Changing an antibody's interface with a DUF732 protein

A tryptophan on one of the target's helices was touched by both chains of the starting antibody Fv. The target was a DUF732 domain-containing protein from Mycobacteriaceae, possibly just one domain of it. None of these antibodies was made or assayed, so every structure and outcome is a computed prediction.

Target sequence: MSTVTVTSSSPSATDAATAAPTSTTRPGDITDQDRVFLAQLQSSSQWSFFSTVERGSLFDSAHMACNRFDTVGKVGTLQWMLDAGFNIDQATPFLVAAAMAYCPNNLSGVQ

Starting antibody: VH: EVQLVESGGDLVKPGGSLKLSCAASGFTFSSYLMSWVRQTPDKRLEWVATIGRLGSSTYYPDTVKGRFTISRDNAKNTLYLQMSSLKSEDTAMYYCTRDQPLKPLFFTYILYWGQGTSVTVSS VL: NIMMTQSPSSLAVSAGEKVTMNCKSSQSLSRGSYSKYSLAWYQQKPGQSPKLLIYWASTRASGVPDRFTGSGSGTDFTLTISSVQTEDLAVYYCHQTDEDFTSTFGGGTKLEIK

Heavy- and light-chain residues carry the prefixes H: and L:, target residues carry none, and numbering is sequential along each chain. That tryptophan, Trp80, lay against H:Phe106 and L:Phe101. Nearby, Asp83 accepted hydrogen bonds from H:Ser57 and H:Tyr59, and Arg68 formed a salt bridge with L:Asp100. Each mutant was built from, and compared with, the incumbent, the best design so far.

H:p.Pro101Arg was predicted to be strongly deleterious. The proline, in CDR-H3, had only grazed Ala84, yet the mutant could not be placed reliably on the target. So slight a contact did not explain the result in this background.

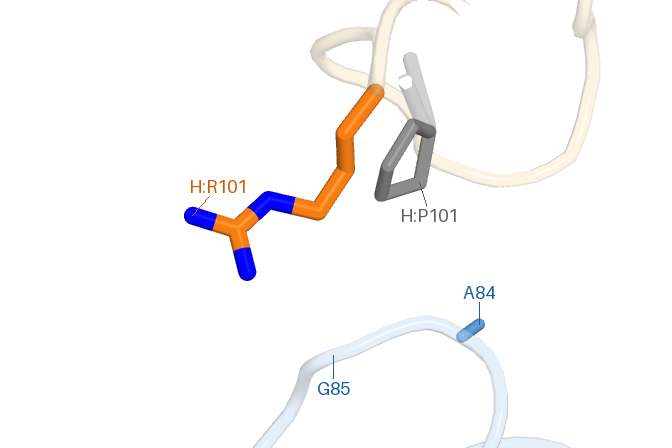
H:p.Pro101Arg near Ala84 and Gly85, with the old side chain gray, the new one orange and target residues blue. These views use one predicted model apiece and draw its polar contacts as dashes; the text goes by what most predictions agree on, which may be fewer bonds.

L:p.Ser33Arg ranked better and became the incumbent. Where the CDR-L1 serine had brushed Asp60, the arginine hydrogen-bonded to the backbone of Asp29, and its own backbone bonded to Asp60. H:Arg53 also gained packing on Leu82. A long, positive side chain plausibly suited this acidic neighborhood.

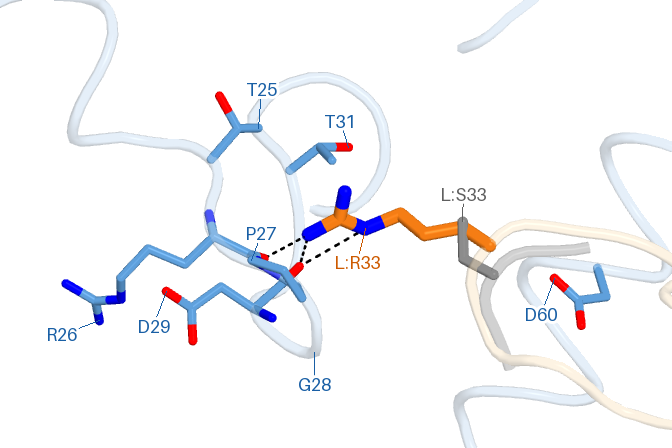
L:p.Ser33Arg with Asp29, Thr31 and Asp60.

H:p.Leu33Phe/L:p.Phe101Asp was predicted to bind far more weakly, and no dependable pose emerged. H:Leu33 had lain at the edge of Asp83 and Ala84, while L:Phe101 in CDR-L3 had covered Trp80 and Ala84. Putting a carboxylate on that nonpolar surface was a likely cost, though crowding by the new ring could also have contributed.

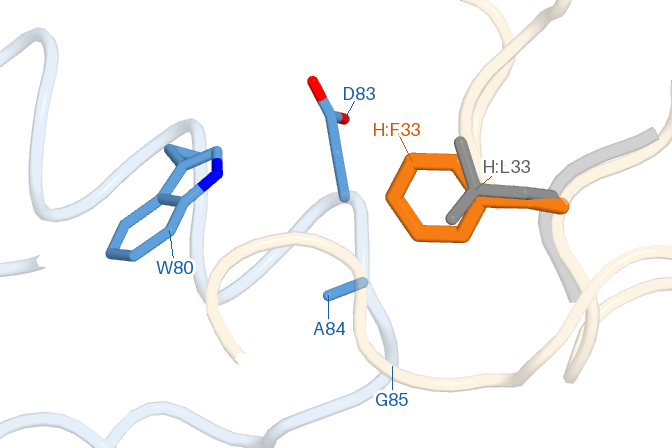
H:p.Leu33Phe, laid onto the earlier pose, near Trp80, Asp83 and Ala84.

H:p.Leu33Asn/H:p.Phe106Glu/L:p.Arg33Lys/L:p.Tyr34Val ranked much worse, with no trustworthy placement. H:Phe106 had sat among Ser61, Met64, Trp80, Met81, Ala84 and Phe86, a largely hydrophobic site ill suited to glutamate. L:Tyr34 had packed on Gly56, Phe59 and Asp60 and hydrogen-bonded to Asp29 and Asp34, a reach valine lacks. Blame could not be assigned to one change.

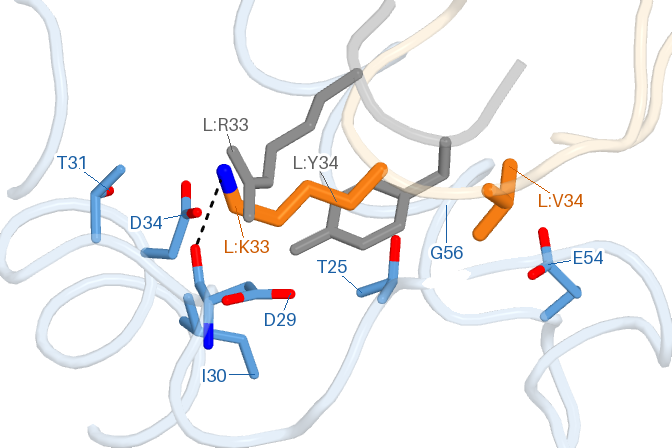
L:p.Arg33Lys/L:p.Tyr34Val near Asp29, Thr31, Asp34 and Gly56.

Predicted affinity was far lower for H:p.Ser31Arg/H:p.Gly52Val/H:p.Leu105Arg/H:p.Phe106Tyr, whose pose was uncertain. H:Ser31, H:Gly52 and H:Leu105 had made only glancing contacts, the leucine with Ser57 and Ser61. The mutant directed a hydroxyl toward the hydrophobic site of H:Phe106 and put a charge next door, either of which might have been costly to bury.

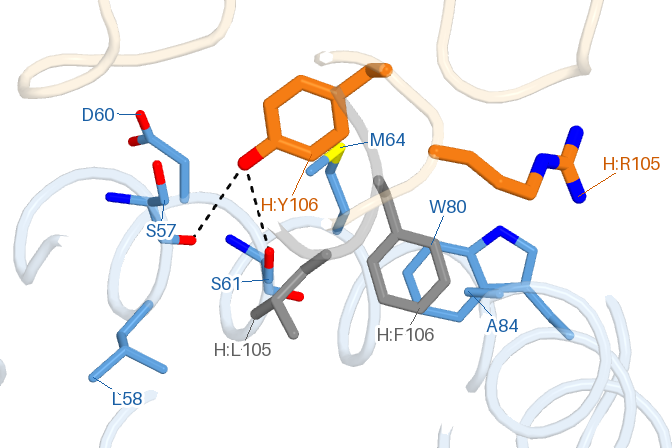
H:p.Leu105Arg/H:p.Phe106Tyr near Ser57, Ser61, Met64 and Trp80.

H:p.Pro104Gln/L:p.Lys36Asn was predicted to be beneficial and took over as incumbent. The lysine had only skimmed Glu54, Ser57 and Asp60, whereas asparagine hydrogen-bonded to Ser57, Asp60 and the Gly56 backbone. The glutamine largely gave up the proline's packing on Val53, but H:Leu105 took it up, and L:Glu99 gained Met64. A short amide seemed to fit this polar helix face, although neither change was tried alone.

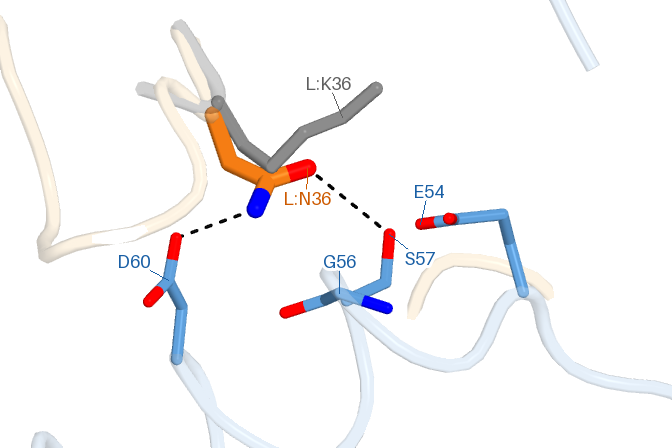
L:p.Lys36Asn with Glu54, Gly56, Ser57 and Asp60, the old binder laid onto the new pose.

H:p.Phe107Glu/L:p.Ser35Thr/L:p.Asn36Phe/L:p.Trp56Ile was predicted to bind much more weakly. Glutamate lost the phenylalanine's packing on Ser57 and Met64, and the ring at L:36 could not reproduce asparagine's hydrogen bonds. The pose moved, taking H:Leu102 off Phe49 and Phe86 and H:Leu105 off Leu58. A backbone bond from L:Thr35 to Asp60 evidently did not compensate.

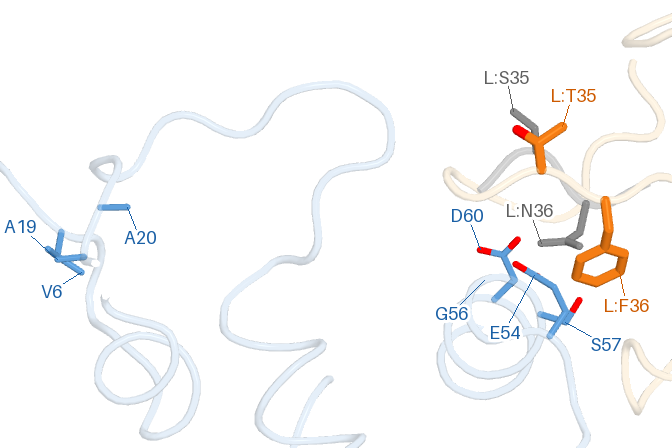
L:p.Ser35Thr/L:p.Asn36Phe near Gly56, Ser57 and Asp60.

L:p.Asp100Trp ranked worse. The indole packed on Arg68 and Trp80, but the salt bridge to Arg68 was gone, and in the altered pose L:Asn36 lost its bond to Ser57. Charge pairing was apparently worth more here than extra surface.

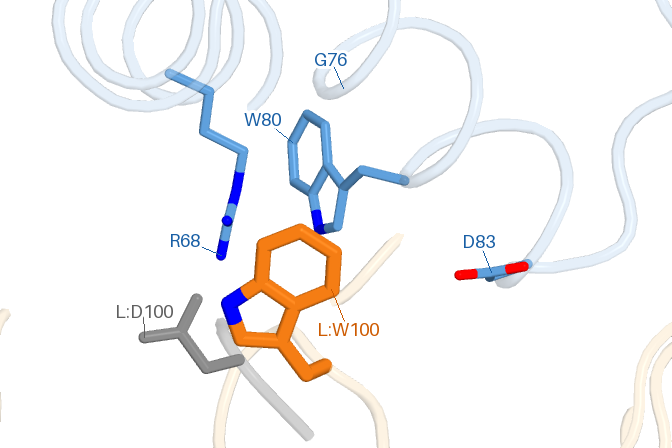
L:p.Asp100Trp beside Arg68 and Trp80.

H:p.Ser57Gln/L:p.Gly32Ser had a much lower predicted affinity. The glutamine bonded to Asp83 through its backbone, replacing the serine's side-chain bond. As the antibody shifted, CDR-H2 gained contacts with Gln79 and Asp83, but L:Arg33 left Thr31, and both it and L:Tyr34 lost their backbone bonds to Asp60. Either the longer side chain or the loss of a flexible glycine might have displaced CDR-L1.

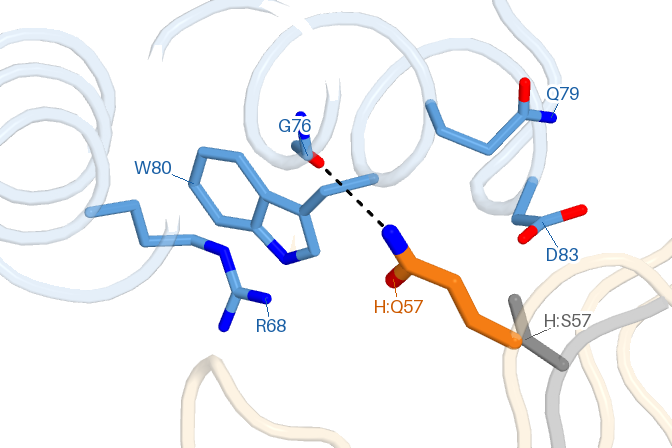
H:p.Ser57Gln near Gln79, Trp80 and Asp83.

L:p.Arg31Gly was predicted to be deleterious. The arginine had only lightly met Asp60 and Met64, and glycine made no lasting contact. With the pose changed, L:Asn36 lost its bonds to Gly56 and Asp60, suggesting that the arginine helped position the loop.

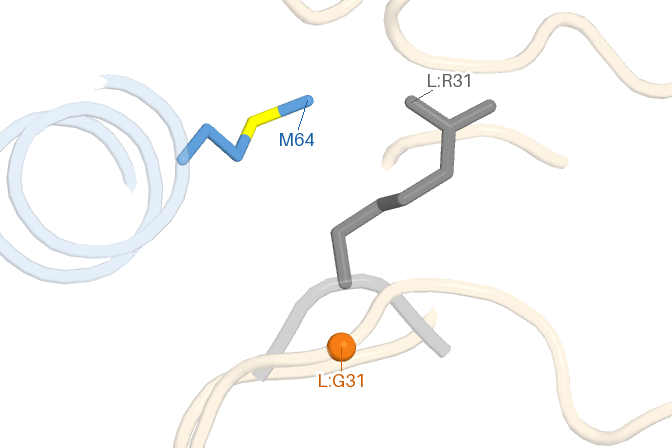
L:p.Arg31Gly near Met64.

H:p.Leu33Ala/H:p.Leu102Gly/H:p.Leu105Lys/L:p.Ser30Ala ranked far worse and yielded no credible complex. In the incumbent, H:Leu102 lay on Phe49, Gly85 and Phe86, and H:Leu105 nestled among Val53, Leu58, Ser61, Phe86 and Phe94. Removing one leucine and putting a charge in place of the other probably undermined this hydrophobic packing, though neither effect was isolated.

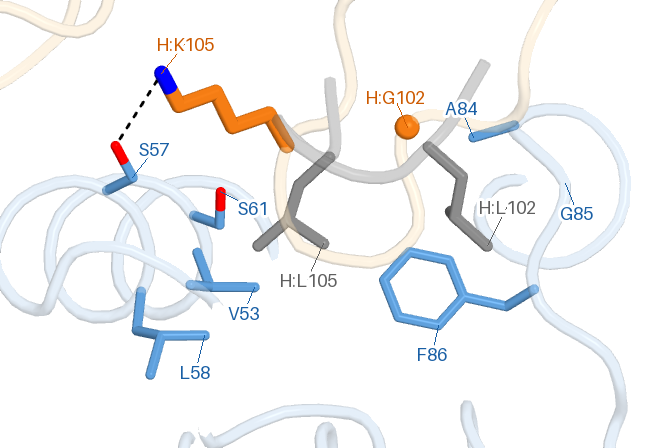
H:p.Leu102Gly/H:p.Leu105Lys near Val53, Leu58, Gly85 and Phe86.

H:p.Gly52Val/H:p.Pro101Arg/H:p.Leu105Met/L:p.Glu99Pro was predicted to bind more tightly and became the incumbent. Methionine kept the leucine's partners and also reached Phe50, while valine packed on Asp83, which glycine had hardly met. L:Pro99 preserved the contacts with Met64 and Trp80. In the adjusted pose, H:Lys103 gained Thr52 and H:Arg53 lost bonds to the Leu82 and Phe86 backbones. Fuller packing may have explained the gain. H:Arg101 made no stable contact, and its acceptance here, like that of H:Val52, showed that a change from a poorly ranked mutant could be tolerated in another context.

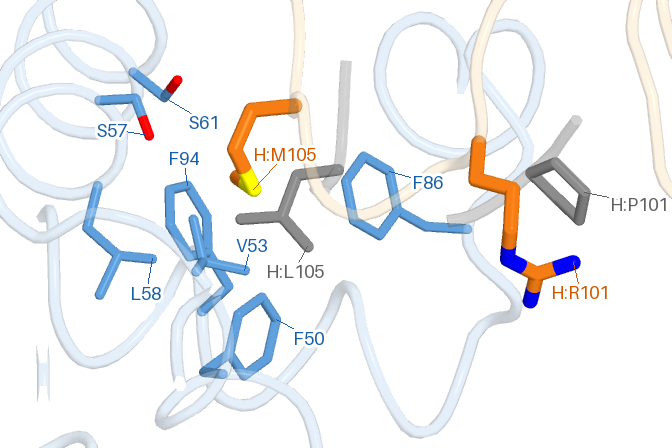
H:p.Pro101Arg/H:p.Leu105Met with Phe50, Val53, Leu58, Phe86 and Phe94.

Predicted affinity was lower for H:p.Val52Thr/H:p.Gln100Arg. Threonine still packed on Asp83, and arginine added a bond to the Ala84 backbone where glutamine had made none. However, the pose shifted and H:Tyr59 lost its bond to Asp83, perhaps the more valuable interaction.

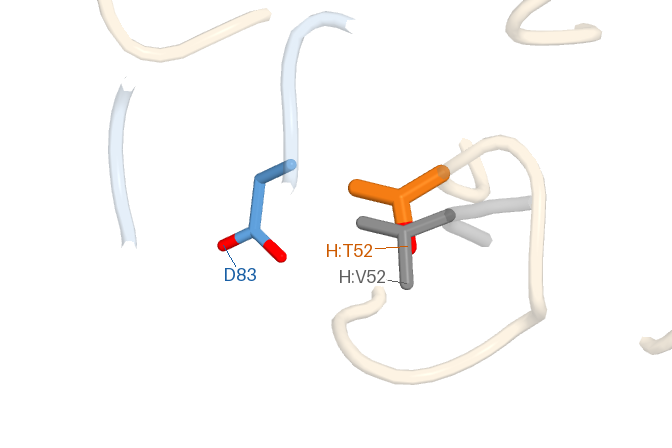
H:p.Val52Thr beside Asp83.

H:p.Ser31Asn/H:p.Gln100Glu was predicted to be neutral, so the incumbent stayed. Neither position engaged the target persistently, before or after. The pose moved, with L:Tyr34 gaining Pro27 and H:Lys103 losing its packing on Thr52.

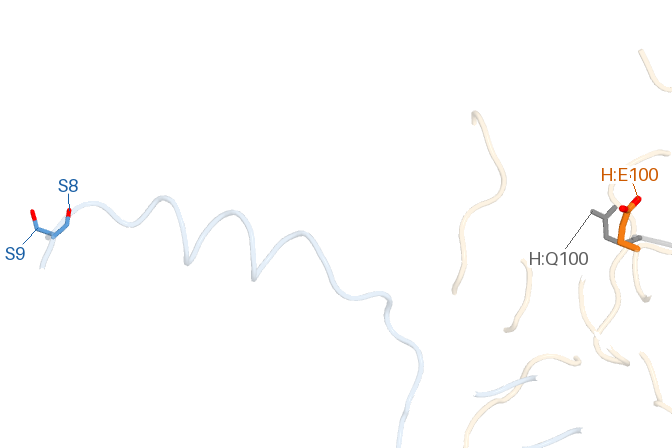
H:p.Gln100Glu with Ser8 and Ser9.

H:p.Ser56Thr/H:p.Gln100Glu ranked about level with the incumbent and was not kept. Threonine dropped the serine's faint contact with Asp83. H:Gln104 settled against Val53 and Glu54, bonding to the latter's backbone, which possibly offset H:Lys103 slipping off Thr52.

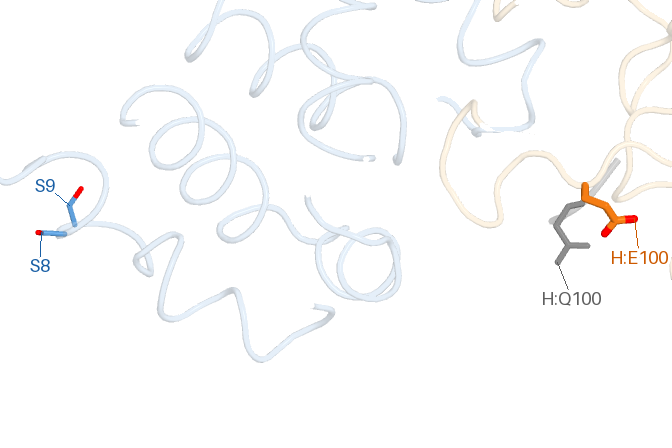
H:p.Gln100Glu near Ser8 and Ser9.

H:p.Gln100Glu/L:p.Thr102Arg left predicted affinity essentially unchanged, and the incumbent remained. Both positions stayed off the interface. The shifted pose cost H:Lys103 its packing on Thr52 and L:Arg33 its bond to Asp29, suggesting that this bond was not indispensable.

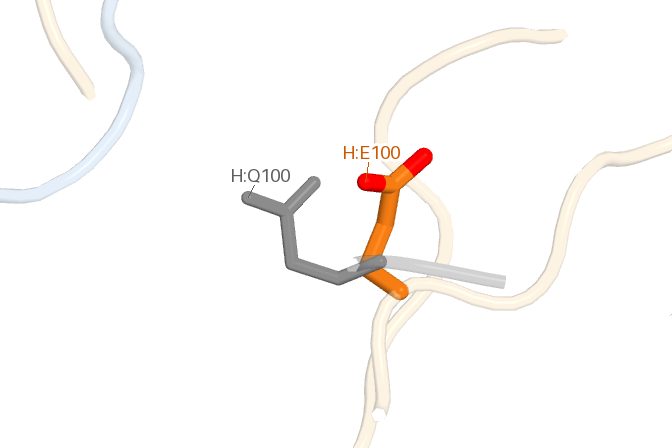
H:p.Gln100Glu, the old binder laid onto the new pose, with no target residue close enough to draw.

H:p.Ser57Gln/H:p.Tyr112Arg/L:p.Arg31Ile/L:p.Arg60Ile was predicted to bind more weakly. L:Ile31 packed on Met64, while H:Arg112 and L:Ile60 made no lasting contact. As the pose moved, both H:57 and H:Tyr59 lost their bonds to Asp83, H:Arg53 its bond to Gly85, and L:Arg33 its packing on Thr31. The loosened hold on Asp83 was one plausible cause.

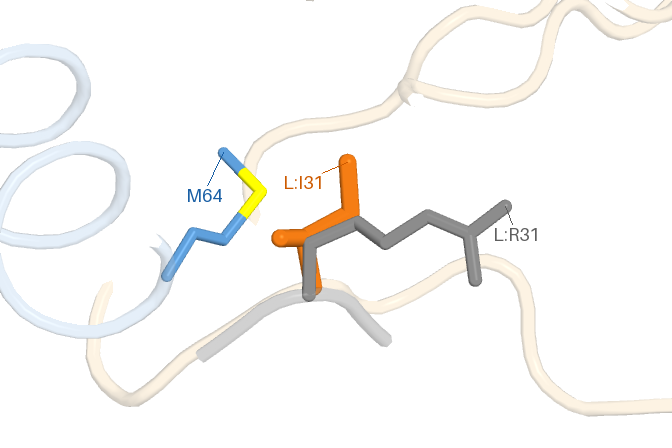
L:p.Arg31Ile beside Met64.

The best design overall carried H:p.Gly52Val/H:p.Pro101Arg/H:p.Pro104Gln/H:p.Leu105Met/L:p.Ser33Arg/L:p.Lys36Asn/L:p.Glu99Pro. It ranked far better than the start, and its interface was predicted with moderate confidence.

Final antibody: VH: EVQLVESGGDLVKPGGSLKLSCAASGFTFSSYLMSWVRQTPDKRLEWVATIVRLGSSTYYPDTVKGRFTISRDNAKNTLYLQMSSLKSEDTAMYYCTRDQRLKQMFFTYILYWGQGTSVTVSS VL: NIMMTQSPSSLAVSAGEKVTMNCKSSQSLSRGRYSNYSLAWYQQKPGQSPKLLIYWASTRASGVPDRFTGSGSGTDFTLTISSVQTEDLAVYYCHQTDPDFTSTFGGGTKLEIK

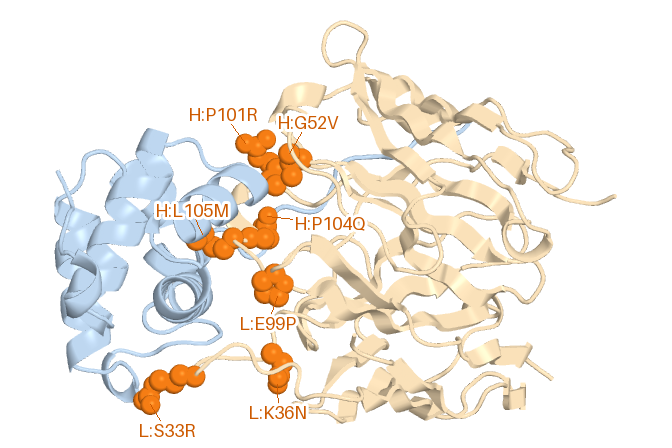
The whole final complex, with the target pale blue, the binder pale orange and side chains differing from the start as orange spheres.

The predictions favored a hydrophobic CDR-H3 at the center: leucine at H:102 on Phe49 and Phe86, methionine at H:105 reaching Phe50, Leu58 and Phe94, and phenylalanines at H:106 and H:107 around Met64. L:Phe101 joined H:Phe106 in covering Trp80.

Around that core they favored matched polar groups. Asp83 was best served by H:Ser57 and H:Tyr59, with H:Val52 packed alongside, and Arg68 by L:Asp100. The acidic patch of Asp29, Asp34 and Asp60 suited L:Arg33 and L:Tyr34, with L:Arg31 retained. Asparagine at L:36 accompanied a gain, though its bonds were not among the final model's main contacts. Glutamate at H:100, off the interface, brought no apparent benefit.

The predictions argued against charged side chains in the hydrophobic core, glutamine at H:57 and replacing H:Leu33, although that evidence came from combined changes. Single changes argued against stripping L:Arg31 to glycine and against trading the Arg68 salt bridge for bulk.